The site on this bacterial repeat domain-containing protein poses a mixed chemical problem: a helix and its neighbouring loop expose aliphatic and aromatic side chains among charged ones, and a binder has to cover the former while accommodating the latter. Our candidate is an 86-residue, three-helix minibinder. Nothing here has been assayed; all structures and effects on binding are computed predictions.

Target sequence: MENEMNVLTEEEIKQFVEGYGERKEGGRPIRIRIILATEGLGSFTALSCNTAKGCRSIWISPGSRVPLRAKPASGHKFSYWDYNDNYMSSEPNYTCNPHGAGSTITAHFDPEE

Starting binder: NEKELREDMEFRVKALLTKVENLKGLARKEPNPSDRDQFLMQLNKLRGMLKVLLSEVRNGKIKEKEFEKKHDELARMINLIADVLQ

Co-folded model of the target and the binder:
Amino acid sequence: MENEMNVLTEEEIKQFVEGYGERKEGGRPIRIRIILATEGLGSFTALSCNTAKGCRSIWISPGSRVPLRAKPASGHKFSYWDYNDNYMSSEPNYTCNPHGAGSTITAHFDPEE
Amino acid sequence: NEKELREDMEFRVKALLTKVENLKGLARKEPNPSDRDQFLMQLNKLRGMLKVLLSEVRNGKIKEKEFEKKHDELARMINLIADVLQ
């Protein structure tokens, strides 16, 4: 049995968010699909999605935080991220905030010298 | 060791506090004033509950099993709000 010394309970939150969802058109907040791609040899994770395991997209609320972690294949190095073919970052561990449905995050990997 | 465990618990509570503040920013954008006020009230209460938990961690007043229970409950409550705002 849980100690409820301070006012707010999980049930109170559920009742509010369920009512809020019903009042908002469509019931649930809009989720958008973000496509995950690689150029060169490597993989990456975006949230719980791992491209090495065949995961090719994520569904997020627009503008939410998406941590990216690049994993180059043997003999390769991470080069940069792009977002819809525009340079985004050269940090292999980078957090982005995608807004557009159907947008693509691409990790680029190059052979090591 | 007990110092590393306490530091880890403190970090995890601070991560939830950061999430609450981010959610308050999103809630301020809600155009319906009744819904906006309700979101902010709930998030402020969650912030208060997290501050109590942080104090218990810092003062050595909570053991690991009790911390996990309280932390997981608060995380679930925060995620219920996050699911409709994010």

Initially, the binder's second and third helices cover target Leu8, Ile13, Phe16, Val17 and Tyr20, with salt bridges from binder Asp35 to target Arg23 and binder Arg76 to target Glu10. Every mutation is in the binder, and each mutant is compared with the parent sequence, meaning the best design so far.

Relative to the parent sequence, p.Gln38Thr, p.Phe39Glu, p.Gln42Met and p.Met77Lys together weaken the predicted association. The mutant cannot be placed reliably, so we have only the old contacts to go on. Binder Phe39 lies against target Phe16 and Tyr20, and binder Met77 against target Leu8 and Ile13, among others. Introducing charge there may be costly, but the four mutations cannot be disentangled.

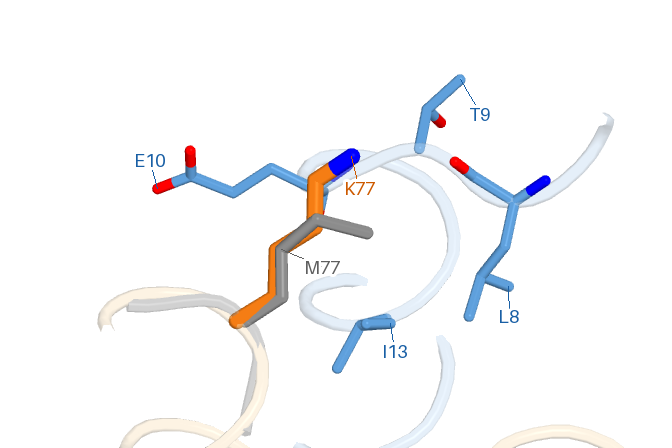
p.Met77Lys laid onto the earlier pose near target Leu8, Thr9, Glu10 and Ile13, with the old side chain gray, the new one orange and target residues blue. Each close-up shows one of several predicted models, with close polar atoms joined by dashes; the text counts only contacts that most of the models share.

With p.Gln42Leu, p.Lys45Ile, p.Asp83Ile and p.Val84Trp in place, the binder is expected to bind more loosely. Again no dependable pose emerges. In the parent sequence, Val84 on the third helix rests on target Val17 and Tyr20, where an indole might be too bulky. Whatever the cause, added hydrophobicity is not enough.

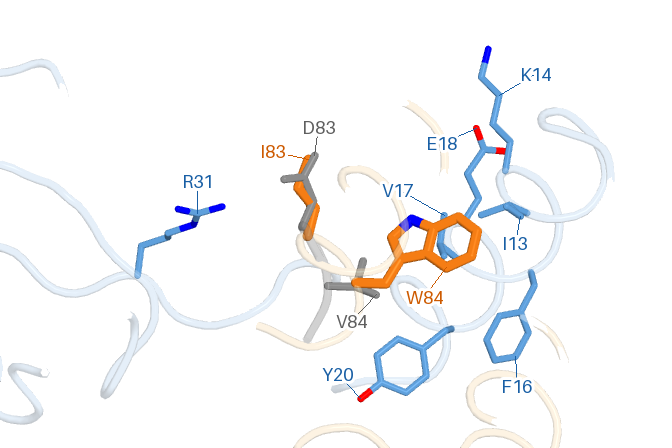
p.Val84Trp and p.Asp83Ile laid onto the earlier pose near target Val17, Tyr20 and Arg31.

For p.Thr18Ile, p.Phe39Ile, p.Gln42Met and p.Gly60Val, the computed effect is about neutral. Binder Ile39 and Met42 keep their predecessors' partners, and Val60, in a loop, has none. The pose shifts, bringing the first helix against the target's strands: binder Ile18 meets target Arg65 and Pro67, binder Phe11 meets target Thr45 and Leu68, and binder Glu7 pairs with target Arg69. The contacts do not explain why this yields no net gain, and the parent sequence stays.

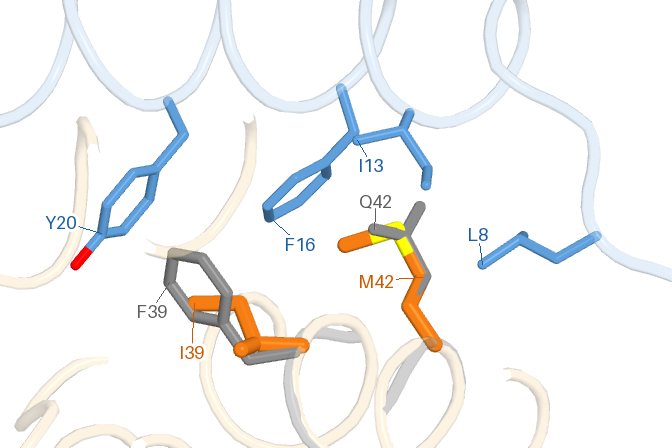
p.Gln42Met and p.Phe39Ile near target Leu8, Ile13, Phe16 and Tyr20, with the old binder laid onto the new pose.

The pair p.Ile81Phe and p.Val84Ala is predicted to be neutral for binding. The new ring on the third helix reaches beyond target Ile13 to Phe16 and Val17, while the alanine keeps the valine's partners. As the binder shifts, it picks up target Asn6, but binder Lys45 and Leu46 leave target Leu8, so gains and losses may cancel.

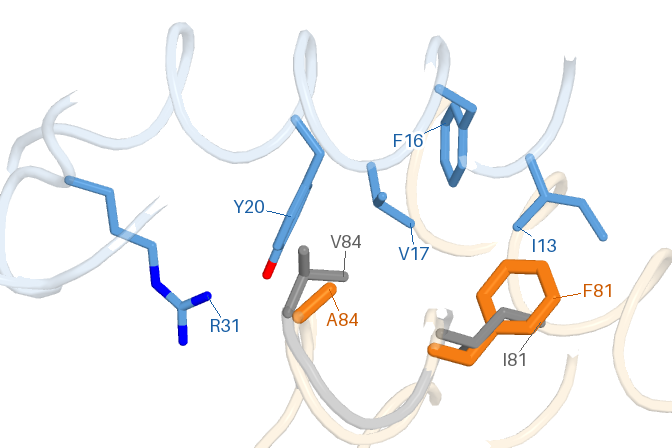
p.Val84Ala and p.Ile81Phe near target Ile13, Phe16, Val17 and Tyr20, overlaid in the new pose.

As a variant of the parent sequence, p.Lys69Leu with p.Glu73Asp is modelled as an about equally effective binder. Neither third-helix position engages the target before or after, which fits the result.

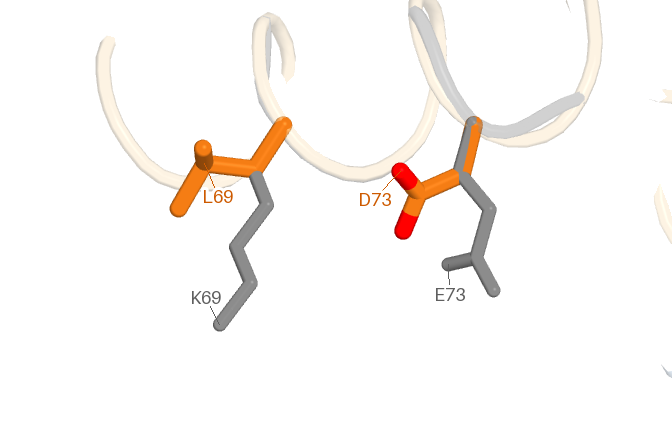
p.Glu73Asp and p.Lys69Leu overlaid in the new pose, with no target residue close enough to draw.

Compared with the parent sequence, p.Leu80Lys leaves the predicted association essentially unaltered. The leucine, on the third helix, touches target Glu10, Ile13 and Lys14; the lysine, in a shifted pose, keeps only Ile13. Its methylenes may be an adequate substitute, or the position may contribute little.

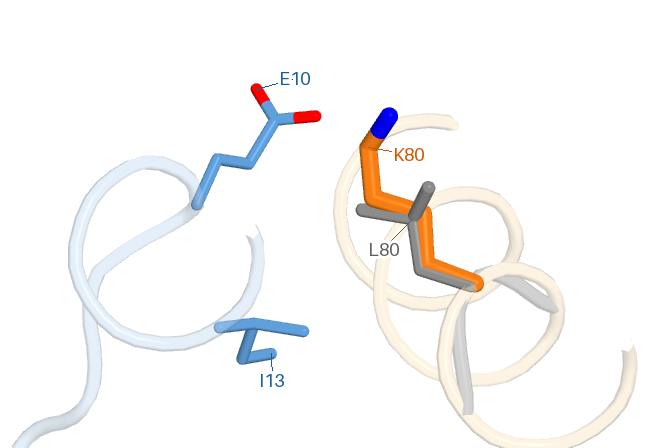
p.Leu80Lys near target Glu10 and Ile13, overlaid in the new pose.

Once p.Lys19Met and p.Asp72Glu are introduced, the binder is predicted to bind more tightly. Binder Lys19, on the first helix, has no stable partner, whereas methionine settles against target Leu47. The pose shifts, and binder Phe11 comes to rest on target Thr45, Pro67 and Leu68. Since binder position 72 stays out of contact, the likelier cause is the uncharged, flexible side chain now facing a leucine, though it is not tested alone. Both mutations enter the parent sequence.

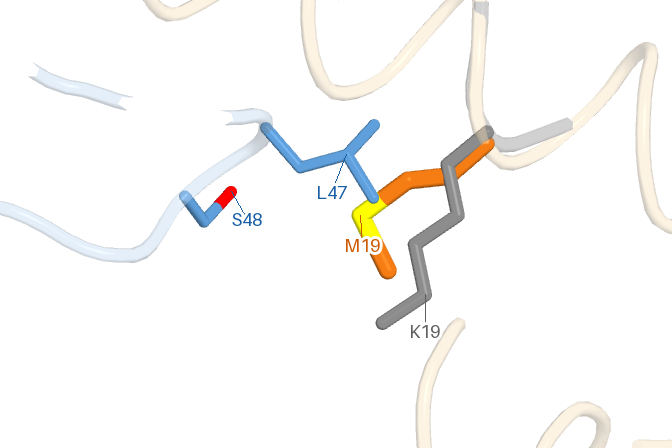
p.Lys19Met near target Leu47 and Ser48, overlaid in the new pose.

For p.Gln38Lys, the computed effect on binding is favorable. This second-helix position leans on target Phe16 with either residue, and binder Lys45 gains a contact with target Asn6. Lysine's longer aliphatic stretch and terminal cation can both suit an aromatic ring. That explanation is an inference, but the gain belongs to this single mutation, which is carried forward.

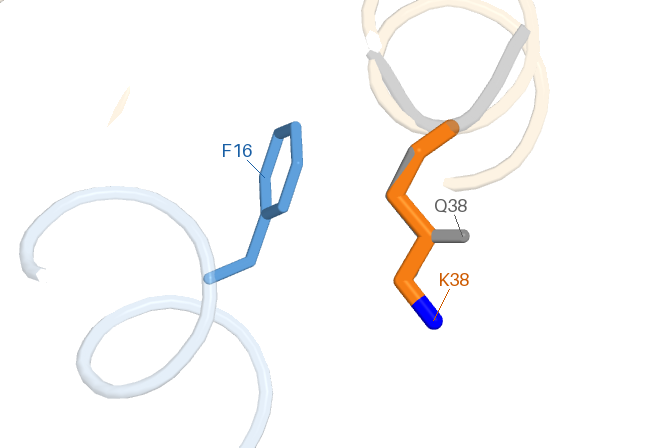
p.Gln38Lys beside target Phe16.

The pair p.Asn22Arg and p.Lys45Arg is predicted to be strongly unfavorable for binding. In the parent sequence, Asn22 on the first helix touches target Ser64 and hydrogen-bonds to the backbone of target Arg65, while binder Lys45 lies along target Asn6 and Leu8. Arginine would struggle to reproduce that short-range hydrogen bond and would put like charges together. That is plausible, but the mutant has no trustworthy pose and either mutation could be responsible.

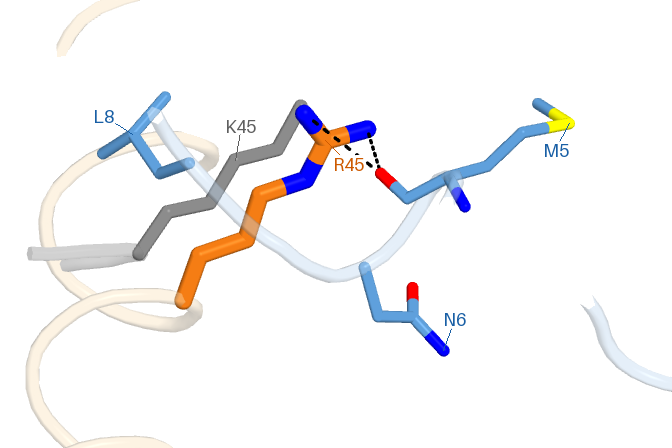
p.Lys45Arg near target Met5, Asn6 and Leu8.

The mutant carrying p.Gly25Glu and p.Met77Lys is modelled as a stronger binder than the parent sequence. Where glycine offers no contact, binder Glu25 forms a salt bridge from the first helix to target Arg65. Binder Lys77 preserves the methionine's packing against target Thr9, Glu10 and Ile13, and now hydrogen-bonds to the backbone of target Leu8. So this lysine, also present in the weaker first mutant, can be accommodated, perhaps because its amine finds a partner. Both mutations are kept, their separate shares unknown.

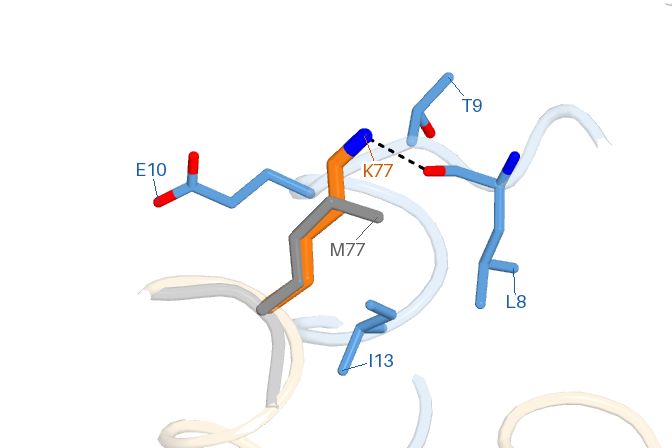
p.Met77Lys near target Leu8, Thr9, Glu10 and Ile13.

Relative to the parent sequence, p.Lys38Phe with p.Leu80Gln greatly weakens the predicted association. Locally both look reasonable: the phenylalanine contacts target Leu8 and Phe16, and the glutamine hydrogen-bonds to the backbone of target Glu10. But their neighbours rearrange, with binder Lys45 moving from target Leu8 to Val7 and binder Ile81 losing target Ile13. Given the earlier benefit of binder Lys38 and the tolerance at position 80, losing that lysine is the likelier cause.

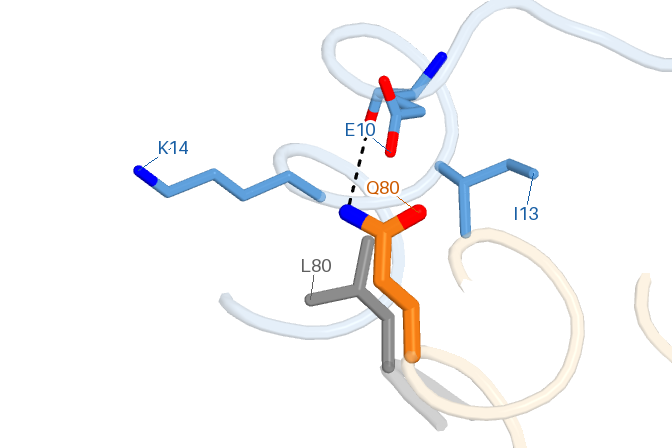
p.Leu80Gln near target Glu10, Ile13 and Lys14.

With p.Gln42Met alone, the binder is expected to bind much as before. In the current parent sequence this second-helix glutamine touches target Leu8 and Ile13, and methionine adds target Phe16. The closer hydrophobic match brings no clear advantage, so the parent sequence stands.

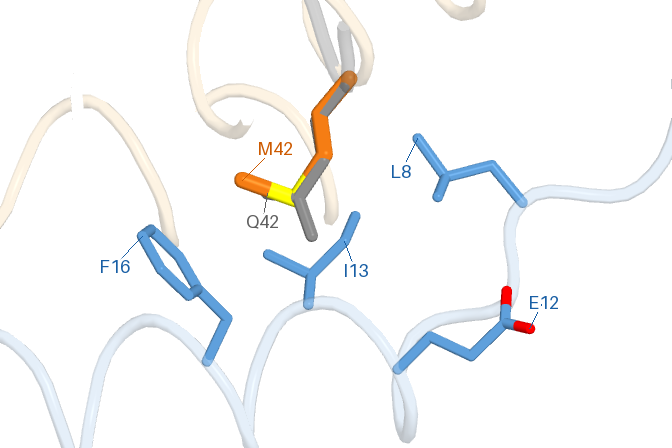
p.Gln42Met near target Leu8, Glu12, Ile13 and Phe16.

For p.Asp35Asn with p.Gln42Met, the computed effect is about neutral. The methionine behaves as it does alone. Binder Asn35 still lies against target Phe16 and Tyr20 but gives up the salt bridge to target Arg23, suggesting that this ion pair is worth little.

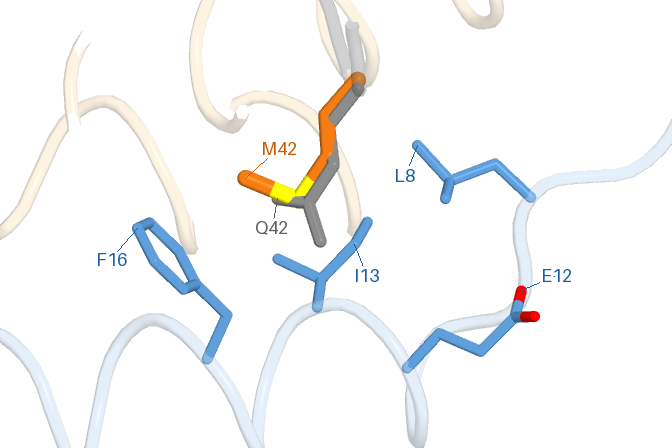
p.Gln42Met in the double mutant, near target Leu8, Ile13 and Phe16.

The combination of p.Arg12Met, p.Leu17Met, p.Gln42Met and p.Ala75Glu is predicted to be favorable for binding. Binder Glu75, on the third helix, makes a new hydrogen bond to target Ser48, and binder Met42 again covers target Leu8, Ile13 and Phe16. The two first-helix positions have no persistent target contact before or after. Because p.Gln42Met is neutral alone, the hydrogen bond is an attractive explanation, although the other methionines could act through the binder's own fold. All four join the parent sequence.

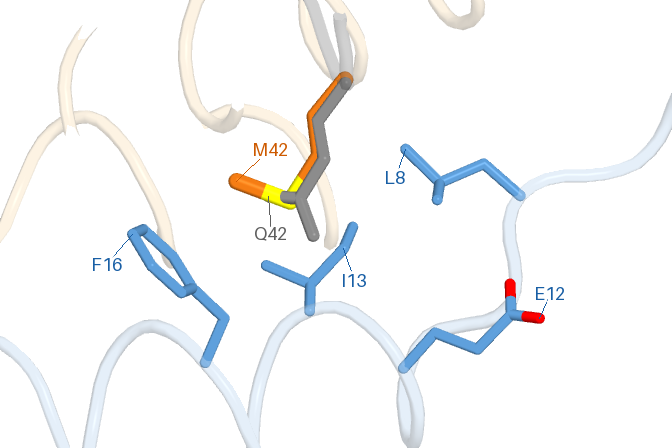
p.Gln42Met in the quadruple mutant, near target Leu8, Ile13 and Phe16.

As a variant of this parent sequence, p.Glu30Gly with p.Leu80Gly is modelled as an about equally effective binder. Removing the loop glutamate sacrifices a hydrogen bond to target Tyr20 and a salt bridge to target Lys24, and binder Gly80 only grazes target Ile13 and Val17. Binder Ile81 also loses target Ile13, and binder Asp83 its bridge to target Arg31. The contacts do not explain such tolerance. The glycines are not retained.

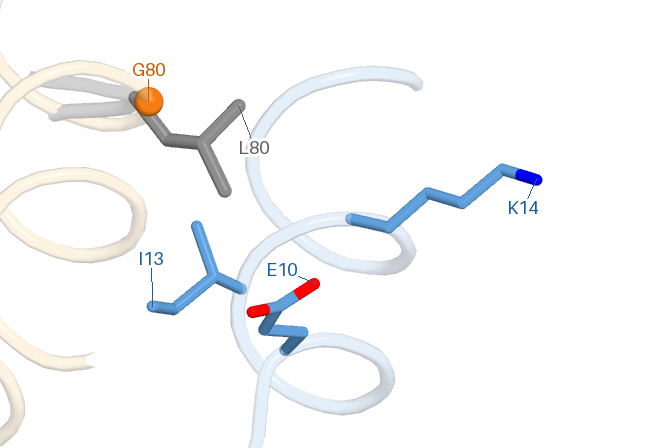
p.Leu80Gly near target Glu10, Ile13 and Lys14.

Against the parent sequence, p.Phe11His with p.Leu80Gly sharply weakens the predicted association. No reliable pose remains. Since the same glycine is tolerated in the preceding mutant, suspicion falls on the loss of binder Phe11, whose ring sits among target Thr45, Pro67, Leu68 and Arg69. A smaller, more polar imidazole probably covers that surface poorly.

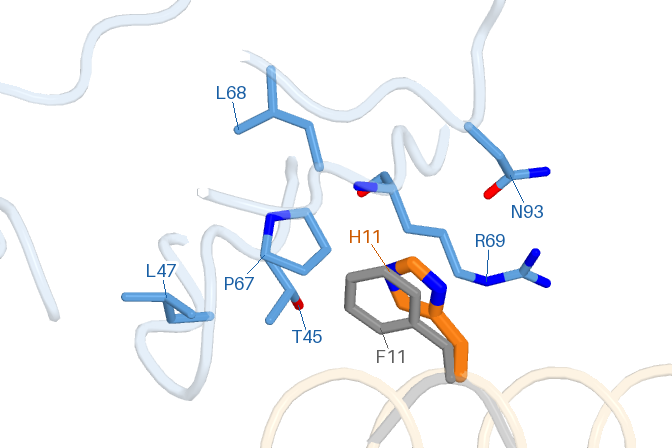
p.Phe11His laid onto the earlier pose near target Thr45, Pro67, Leu68 and Arg69.

Once p.Leu5Lys, p.Asn32Asp, p.Phe39Glu and p.Lys61Gly are introduced, the binder is expected to bind more loosely. Only position 39 contacts the target. Its glutamate still touches target Phe16 and hydrogen-bonds to target Tyr20, but binder Glu30 loses that tyrosine and binder Asp35 that phenylalanine. New contacts, including a salt bridge from binder Lys45 to target Glu12, do not compensate. Both mutants containing p.Phe39Glu fare worse, whereas the one with isoleucine holds level, so the target's aromatic pair seems to prefer a nonpolar partner.

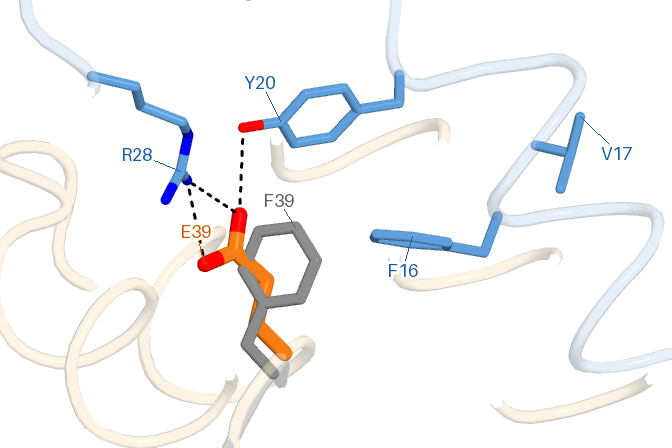
p.Phe39Glu near target Phe16, Val17 and Tyr20.

For p.Phe11Val with p.Leu16Ile, the computed effect on binding is strongly unfavorable. The valine holds none of the phenylalanine's contacts, while binder position 16 loses only a glancing touch on target Ser48. The pose shifts, breaking the salt bridges from binder Glu7 and Asp8 to target Arg69 and from binder Asp8 to target Lys71. Taken with the histidine mutant, this suggests that the phenyl ring anchors the first helix.

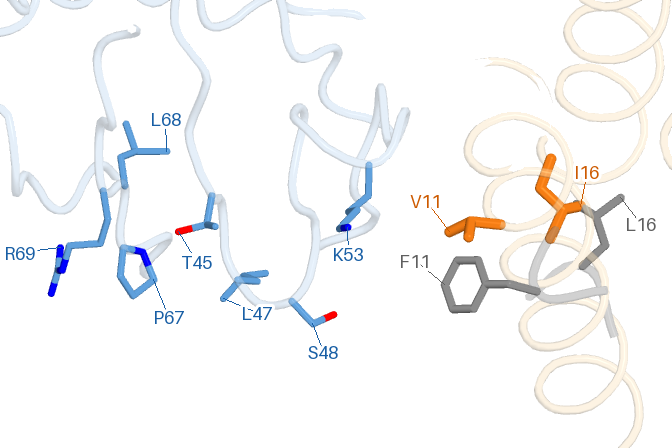
p.Phe11Val and p.Leu16Ile near target Thr45, Leu47, Ser48, Pro67 and Arg69.

The pair p.Asp8Trp and p.Glu21Gln is predicted to be very unfavorable for binding. Binder Asp8 bridges target Arg69 and Lys71, whereas tryptophan finds no lasting partner; binder Glu21 has only a marginal contact with target Arg65 to lose. Along the first helix, binder Glu7, Phe11 and Asn22 each shed a contact too. The missing aspartate is the more probable cause, although both mutations remove negative charge near a basic surface.

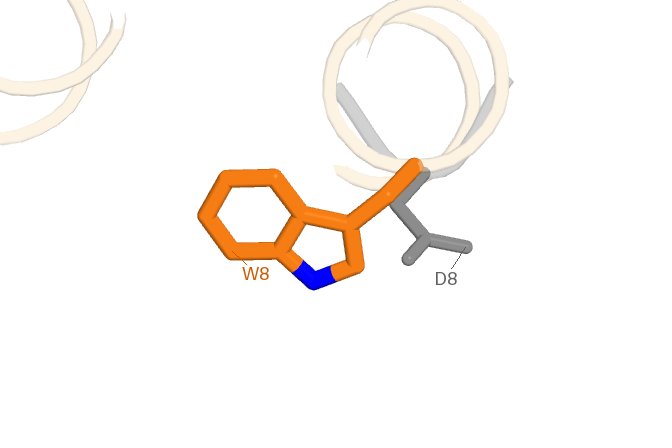
p.Asp8Trp overlaid in the new pose, with no target residue close enough to draw.

The best design overall therefore carries p.Arg12Met, p.Leu17Met, p.Lys19Met, p.Gly25Glu, p.Gln38Lys, p.Gln42Met, p.Asp72Glu, p.Ala75Glu and p.Met77Lys. It is predicted to bind far better than the starting binder, with a confidently modelled interface.

Final binder: NEKELREDMEFMVKALMTMVENLKELARKEPNPSDRDKFLMMLNKLRGMLKVLLSEVRNGKIKEKEFEKKHEELERKINLIADVLQ

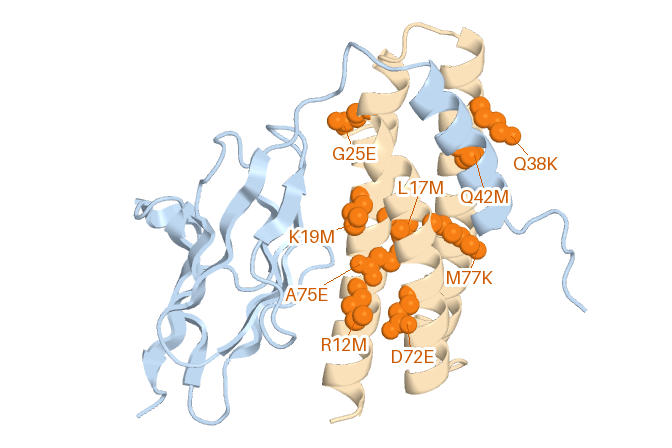
The whole final complex, with the target pale blue, the binder pale orange and side chains that differ from the start as orange spheres.

The predictions favor a binder that holds two surfaces of this target at once. On the strands and adjoining loops, they favor a phenyl ring at binder position 11, a nonpolar side chain such as methionine at 19 against target Leu47, and probably a compact hydrogen-bonding amide at 22. Carboxylates at binder positions 7, 8 and 25 answer target Arg69, Lys71 and Arg65, and another at binder position 75 reaches target Ser48.

On the target's helix and preceding loop, they favor lysine at binder position 38 against target Phe16, a hydrophobic residue at binder position 39, and at 77 a long side chain that packs and may also hydrogen-bond to backbone. Aliphatic binder residues at 46, 81 and 84 complete the cover, while 30, 35, 42 and 80 tolerate some substitution. The changes to avoid, mostly inferred from combined mutations, are a smaller or more polar residue at binder position 11, loss of the acid at 8, arginine at 22 and 45 together, phenylalanine at 38, a carboxylate at 39, and indiscriminate hydrophobic bulk.